The target is the protein component of bacterial ribonuclease P.

Target sequence: MDSHAESQSDKKFVYRRRHRLSGGAQFAAVFEAKLRKSRGVITVFLLATEHDEHRLGLSVGRRVGNAVVRGRFKRMMREVFRHQRTEFPVPNAGGAYDIVITTRKHDALSVEEYSKLVVEAVEAAHRIHEKRAGR

Starting binder sequence: GEEEEDEEVVLTPEQRRMYRRLFRVFRRFMREYGYSRADRRAGLVIFRQAVDMGMSAEDAMDFFFNNFFGGDDDDDDDDEAYELAYREFFR

A model of the two together, with the target as the first chain:
């Protein structure tokens, strides 16, 4: 009965199916919220939800690169999300964000560089969300 | 470092014509493949986002295909569906 450490590790640094946006309706809902911010090559879209955990959607089409380039970028974004999932801001009114990340064609960056861009963009979008809510 | 642009792109007459053509083809495609009314609305929202970002017709089609059919990572099994949609849009 000693799963304490394992449970904590699972919750802090995981990316599971429940954290994934899938299907056009979920992506459409995020885009329709009109909450978009860019930092460098990274653009994020946020939708405030009543869910208790952030979810990630990746919008990485063929204009970004070939399958190898897209695959690497997607893996890097999942890594960033996995490490930042519990540290991203949440709406002050409660809940969490659905987060869509997209990019354009670019020379690959390190995970640290991507993390900085993603975190800054999410924080900027969060500030706009709170400004719209009057906070 | 100020905020990146977060407003909709104002459409030129050419972009509006492109959007109307894509929308007409999109509706036919969704009906042909039996997608629900909710799916068709979601697809319209995704197309409008691509237009709002100033994408070319080809990039808007790619954006739609990727976001509407995507959601699973690392899976390229949708290449055939993408090829059919591409040919229909640019025939």
């Amino acid at each position: 009965m000693d799963s304490h450490a394992e449970s904590q590790s699972d919750k802090k640094f995981v990316y599971r199916r429940r954290h994934r946006l899938s299907g056009g309706a979920q992506f459409a809902a995020v885009f329709e919220a009109k909450l978009r911010k860019s930092r460098g090559v990274i653009t994020v879209f946020l939708l405030a939800t009543e869910h208790d955990e952030h979810r990630l959607g990746l919008s990485v089409g063929r204009r970004v690169g070939n399958a190898v380039v897209r695959g690497r970028f997607k893996r890097m974004m999942r890594e960033v999300f996995r490490h930042q999932r519990t540290e991203f801001p949440v709406p002050n009114a409660g809940g969490a964000y659905d987060i869509v990340i997209t990019t354009r064609k670019h020379d690959a960056l390190s995970v640290e560089e991507y993390s900085k861009l993603v975190v800054e963009a999410v924080e900027a979008a969060h500030r706009i969300h709170e400004k719209r809510a009057g906070r | 470092g100020e905020e990146e642009e977060d407003e909709e792109v104002v459409l030129t007459p050419e972009q509006r014509r492109m959007y109307r053509r894509l929308f007409r083809v999109f509706r036919r495609f969704m009906r042909e493949y039996g997608y629900s009314r909710a799916d068709r609305r979601a697809g319209l929202v995704i197309f409008r986002q691509a237009v709002d970002m100033g994408m070319s017709a080809e990039d808007a089609m790619d954006f739609f295909f990727n976001n509407f059919f995507g959601g699973d990572d690392d899976d390229d099994d949708d290449d055939e569906a993408y090829e059919l949609a591409y040919r229909e849009f640019f025939r």

All structures and changes in binding described here are a computational model's assessments of predicted interfaces, not measurements.

What happens when the starting binder takes Ala42 to Ser and Val45 to Ile, both in its second helix? The variant scores above the start and becomes the reference, the design that later edits build on and are compared with. Ala42 rests against target Ala25, whereas Ser only grazes target Gly24, Ala25 and Ala28. Ile45 keeps the valine's contacts with target Ala28 and Glu32. Its extra carbon may cover that helical surface more fully, but neither edit can be credited separately.

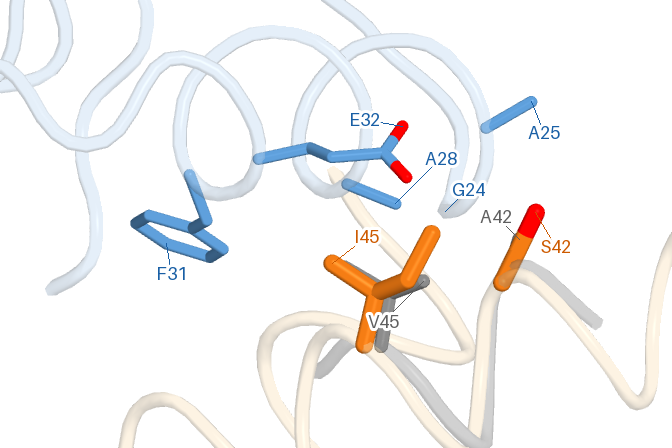
Val45 to Ile and Ala42 to Ser beside target Gly24, Ala25, Ala28, Phe31 and Glu32, with old side chains gray, new ones orange and target residues blue. Only one of the repeated predictions is pictured each time, with dashes for its possible hydrogen bonds; the discussion ignores those that don't recur across predictions.

How does the binder fare with Asp62 to Glu and Phe68 to Ala in its third helix? The pair is predicted to be deleterious and is set aside. Asp62 lies against target Gly61, Arg62 and Arg63, hydrogen-bonds to the backbone of both arginines and forms a salt bridge with Arg62. The longer Glu loses that bridge and its hold on Arg63. Ala68 makes a backbone hydrogen bond with target Gly24, which Phe only brushes, but binder Met53 leaves target Phe45. A poorer fit at position 62 is a plausible cause.

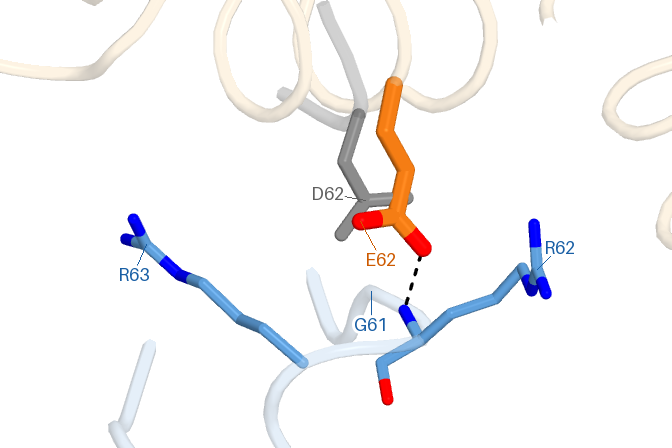
Asp62 to Glu, with target Gly61, Arg62 and Arg63.

What about Glu5 to Ala in the binder's opening loop, together with Ile46 to Val in its second helix? This variant is far inferior by the score, and the model cannot place it reliably on the target. In the reference, Glu5 just reaches target Lys37, while Ile46 sits against target Gly24, Ala28 and Phe31. Shortening a well-seated hydrophobic side chain looks the more damaging step, although there are no dependable new contacts to confirm it.

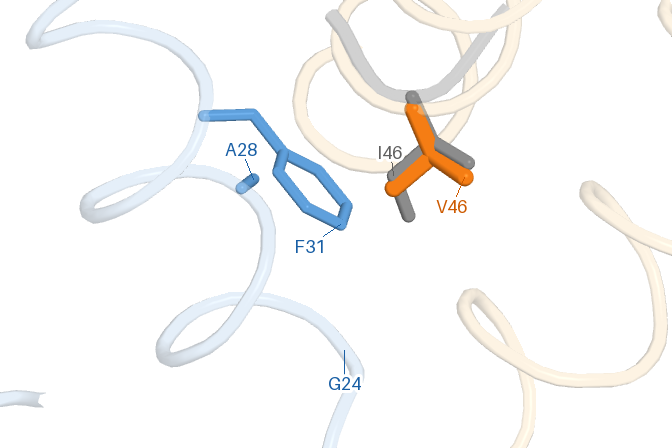
Ile46 to Val, with target Gly24, Ala28 and Phe31.

Suppose Asp59 to Leu in the binder's third helix is combined with Asp73 to Glu in the following loop: what results? The variant scores below the reference. Leu59 still touches target Arg63 but cannot form the aspartate's salt bridge, and binder Glu58 loses its bridge to the same arginine. Position 73 stays peripheral, with Asp skimming target Arg20 and Glu skimming Arg20 and Arg78. Weaker charge pairing around Arg63 may account for the decline.

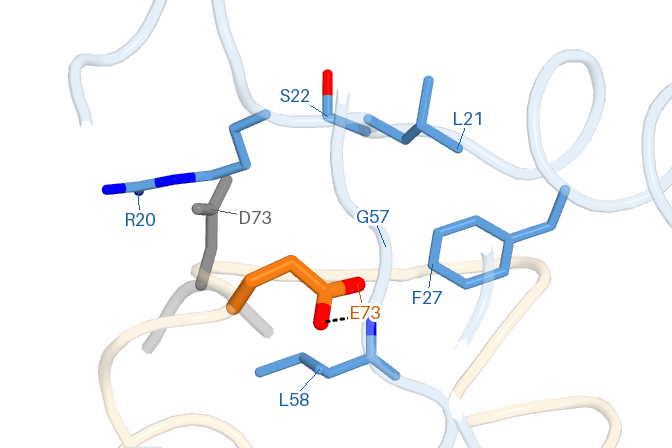
Asp73 to Glu, with target Arg20, Leu21, Ser22, Phe27, Gly57 and Leu58.

What does Asp62 to Thr do by itself in the binder's third helix? It is predicted to be strongly deleterious, leaving no trustworthy binding arrangement. Asp offers a carboxylate to the backbone of target Arg62 and Arg63, at the start of a helix where exposed amide groups typically welcome a negative charge. Thr is uncharged and branches close to its own backbone, so it probably cannot reproduce this anchor.

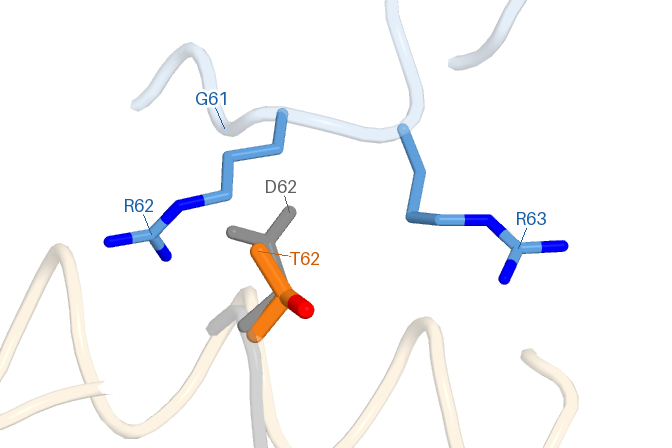
Asp62 to Thr, with the variant laid onto the earlier design's pose beside target Gly61, Arg62 and Arg63.

Where do two binder loop edits, Glu4 to Pro and Gly71 to Asp, leave the design? It is inferior by the score. Pro4 gives up a faint contact with target Lys37. Gly71 only skirts target Leu21, Ser22, Gly23 and Phe27, while Asp71 settles against target Phe27 and Leu58, hydrogen-bonds to the Leu58 backbone and pairs with target Arg78. These gains do not explain the result; reduced flexibility in either loop is one possibility.

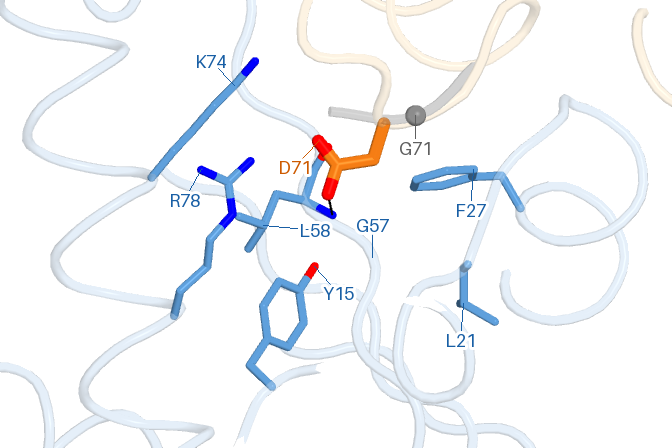
Gly71 to Asp, with target Tyr15, Leu21, Phe27, Leu58, Lys74 and Arg78.

What is the effect of Asp78 to Tyr in the binder's fourth helix? The variant scores far above the reference and replaces it. Asp78 has no lasting partner, whereas Tyr lies against target Arg62, a contact that binder Tyr82 now gives up. An aromatic ring suits arginine's flat, charged end and its aliphatic stem. The binder also repositions, bringing its Met53 to target Arg36 and its Asp73 into a salt bridge with target Lys74, while its Glu58 loses the bridge to target Arg63. The benefit may come from both the ring and the new placement.

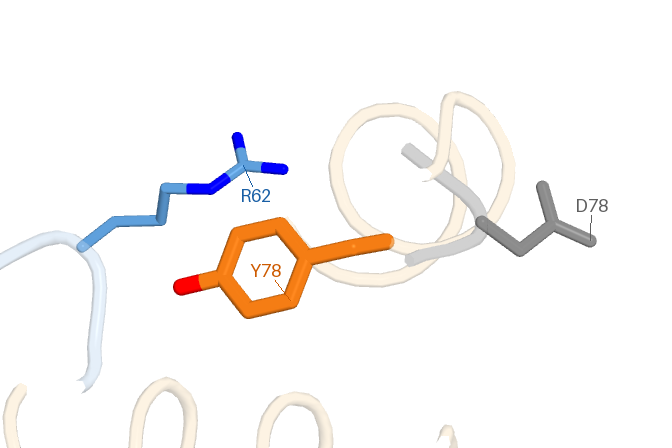
Asp78 to Tyr, with target Arg62.

How do Asp52 to Trp in the binder's second helix and Gly71 to Tyr in the loop after its third compare? Together they are far inferior by the score. Asp52 forms a salt bridge with target Lys34, but Trp merely brushes Lys34 and Arg36. Gly71 lightly touches target Phe27, Leu58 and Lys74, while Tyr meets target Tyr15 instead. The binder moves, and its Arg41 loses a salt bridge with target Glu32. Lost charge pairs and added bulk could both contribute.

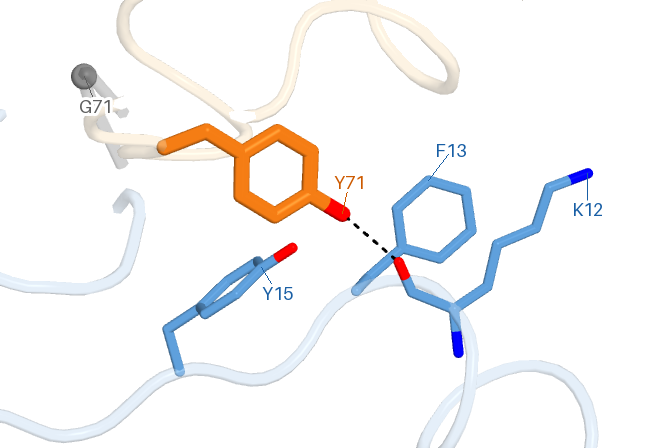
Gly71 to Tyr, with the old binder laid onto the new pose near target Lys12, Phe13 and Tyr15.

What follows from adding a methyl group in that binder loop, with Gly70 to Ala? The edit is predicted to be deleterious. Gly70 hovers near target Gly23, Gly24 and Phe27. Ala presses against Gly23 and Phe27 and makes a backbone hydrogen bond with Gly23, but binder Asn67 loses its contact with Phe27. The methyl may displace a more useful interaction, or restrict a backbone that needs glycine's freedom.

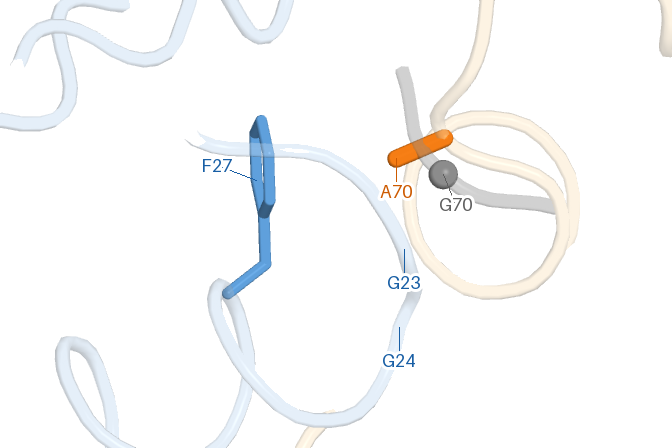
Gly70 to Ala, with target Gly23, Gly24 and Phe27.

What is the outcome of Glu5 to Asp and Asp73 to Met, both in binder loops? The variant scores far below the reference. Asp5 makes firmer contact with target Lys37 than Glu does. Met73, however, finds no consistent partner, where Asp has salt bridges with target Arg70 and Lys74, and the binder sits differently. Removing an acid from this basic patch is the likelier cause, though the edits are not separated.

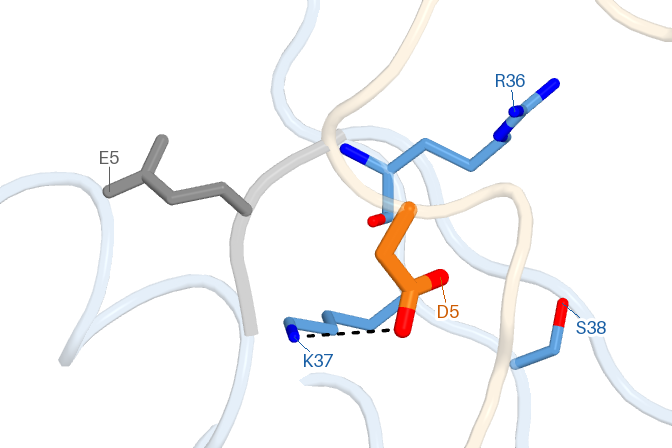
Glu5 to Asp, with the old binder laid onto the new pose beside target Arg36, Lys37 and Ser38.

And if the binder's opening loop takes Glu5 to Ala and Glu7 to Ala? The pair is predicted to be neutral, so the reference stays. Ala5 nestles against target Ile128, which Glu only grazes, and Ala7 gains a backbone hydrogen bond to target Arg36, where Glu has no regular contact. Binder Asp6 adds hydrogen bonds nearby, but binder Met53 loses target Phe45. These glutamates appear dispensable, which points more firmly to Ile46 to Val as the problem in the earlier variant carrying Ala5.

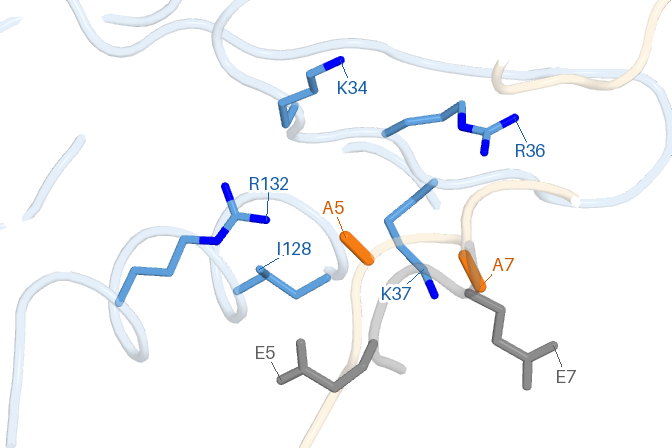
Glu5 to Ala and Glu7 to Ala, with target Lys34, Arg36, Lys37, Ile128 and Arg132.

How does the model judge Glu58 to Gln with Asn67 to Thr in the binder's third helix? They are predicted to be strongly deleterious. Gln58 loses the glutamate's contact with target Arg63. Thr67 preserves the asparagine's contacts with target Phe27 and Phe31 and a hydrogen bond to target Ser59. Yet the binder changes position, breaking the salt bridges from its Asp52 to target Lys34 and its Asp73 to target Lys74. Keeping the same local partners does not ensure the same overall fit, and either edit could be responsible.

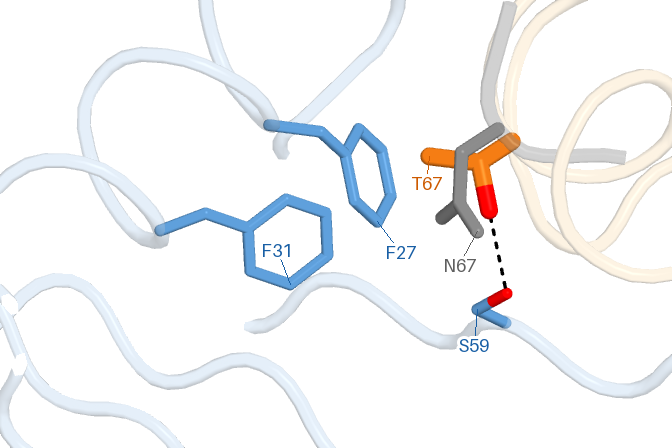
Asn67 to Thr, with target Phe27, Phe31 and Ser59.

What if that binder side chain is removed altogether, with Asn67 to Gly? This variant is inferior by the score. Gly only skims target Gly23, Gly24 and Phe27, losing the contact with Phe31 and the hydrogen bond to Ser59. Binder Asn66 also trades its bond to target Ser59 for one to the target Val60 backbone. Asn67 seems to earn its place by combining packing with polar bonding, and glycine may also loosen the helix.

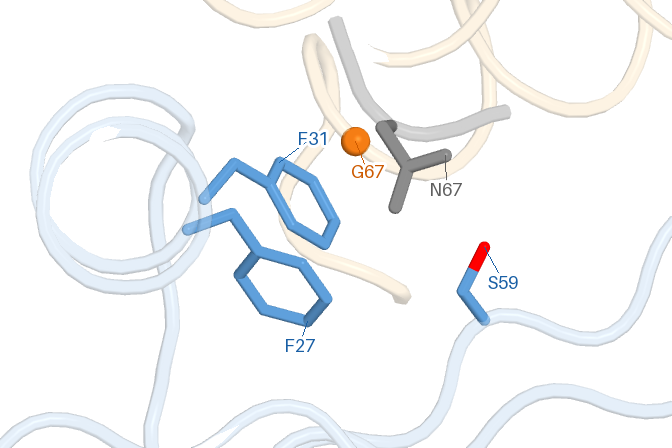
Asn67 to Gly, with target Phe27, Phe31 and Ser59.

How does Asp62 to Glu perform as the only edit to the binder's third helix? It scores far below the reference. Glu still touches target Arg62 and Arg63, but loses Gly61 and the hydrogen bond to the Arg62 backbone. Binder Asp73 also parts from target Lys74. Since Glu keeps the charge, and the short but uncharged Thr also fares poorly, this site appears to need aspartate's combination of charge and reach.

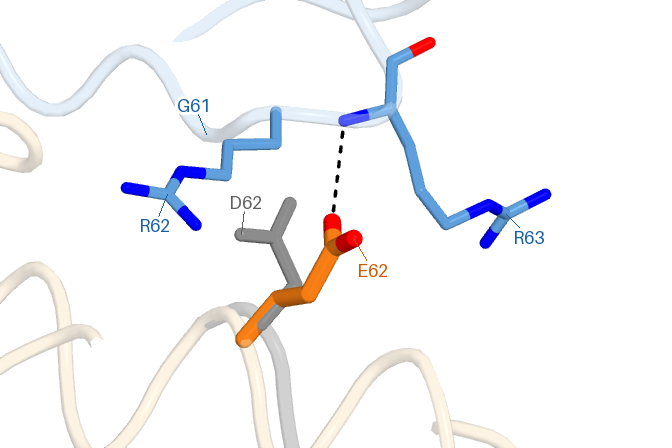
Asp62 to Glu, with target Gly61, Arg62 and Arg63.

What comes of Gly71 to Val and Asp72 to Tyr, neighbors in a binder loop? The result is far inferior by the score. Val71 leans on target Phe27 more firmly than Gly does, but Tyr72 forfeits the aspartate's salt bridge with target Arg20 and gains no stable partner. New contacts elsewhere with target Arg16 and Arg17 do not compensate. Every replacement of Gly71 accompanies a decline, suggesting a preference for glycine, although each comes with a second edit.

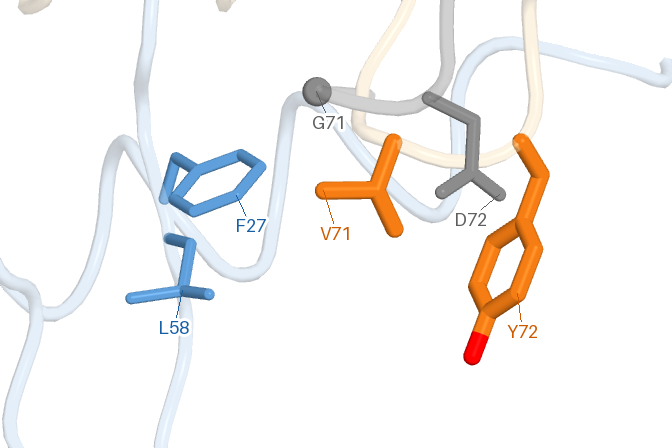
Gly71 to Val and Asp72 to Tyr, with the old binder laid onto the new pose near target Phe27 and Leu58.

What happens with Glu5 to Ala in the binder's opening loop and Glu80 to Lys in its fourth helix? The pair is predicted to be beneficial, and this variant becomes the reference. Ala5 drops the glutamate's faint contacts with target Lys37 and Ile128, and position 80 stays clear of the target before and after. Binder Glu7 gains a backbone hydrogen bond to target Arg36, but the contacts explain little. Lys80 might ease repulsion within a very acidic stretch of the binder.

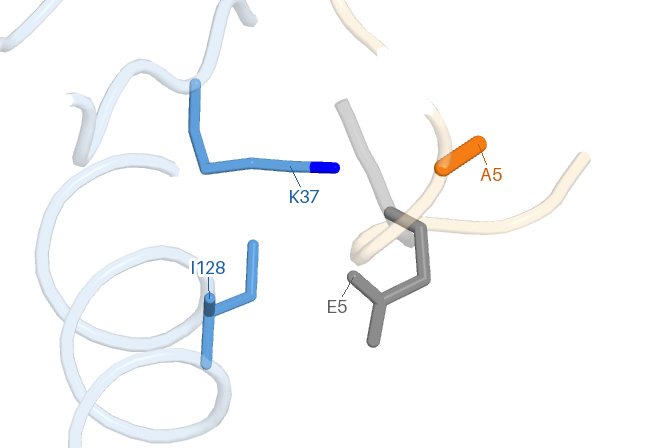
Glu5 to Ala, with target Lys37 and Ile128.

How do Glu58 to His and Asn66 to Ala in the binder's third helix turn out? The variant is superior by the score, and both edits are kept. His58 lies against target Arg63, as Glu does. Ala66 gives up the asparagine's hydrogen bond to target Ser59 and only grazes Ser59, Val60 and Gly61. Binder Tyr82 returns to target Arg62. Alanine's preference for helices may help, but the contacts do not single out a cause.

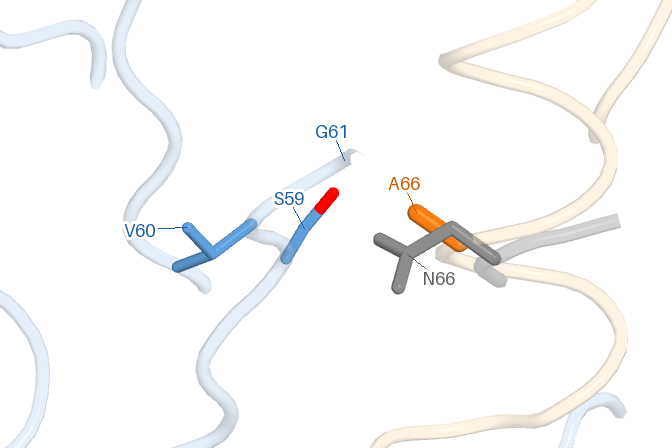
Asn66 to Ala, with target Ser59, Val60 and Gly61.

This last reference is the best design overall, scoring far above the start with a confidently predicted interface. It carries Glu5 to Ala, Ala42 to Ser, Val45 to Ile, Glu58 to His, Asn66 to Ala, Asp78 to Tyr and Glu80 to Lys.

Final binder sequence: GEEEADEEVVLTPEQRRMYRRLFRVFRRFMREYGYSRADRRSGLIIFRQAVDMGMSAHDAMDFFFANFFGGDDDDDDYDKAYELAYREFFR

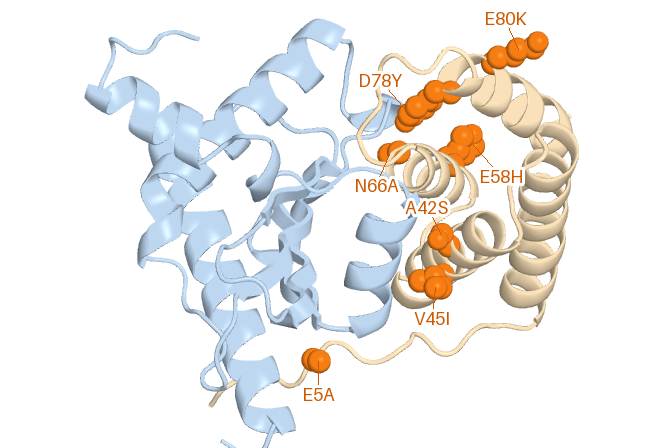
The final complex, with the target pale blue, the binder pale orange and side chains that differ from the start as orange spheres.

The predictions favor a binder that covers the target's hydrophobic face around Phe27, Ala28, Phe31 and Phe45. Binder Ile45, Ile46, Met53 and Phe63 supply nonpolar surface, helped by Gln49, while Asn67 adds packing and a hydrogen bond to target Ser59. Around target Arg62 and Arg63, they favor a short acid at binder position 62 and an aromatic ring at 78, supported by Tyr82 and Asp79. Binder Asp52, Asp59 and Asp73 provide acids for target Lys34, Arg63 and Lys74, respectively.

They disfavor lengthening or neutralizing binder Asp62, removing the Asn67 side chain and enlarging Gly70. Less certainly, because the edits come in pairs, they discourage shortening Ile46, replacing Gly71 and trading salt-bridging aspartates for hydrophobic residues. The binder's opening glutamates at positions 5 and 7 look expendable, and extra contacts are worth little in these predictions if they disturb the central fit.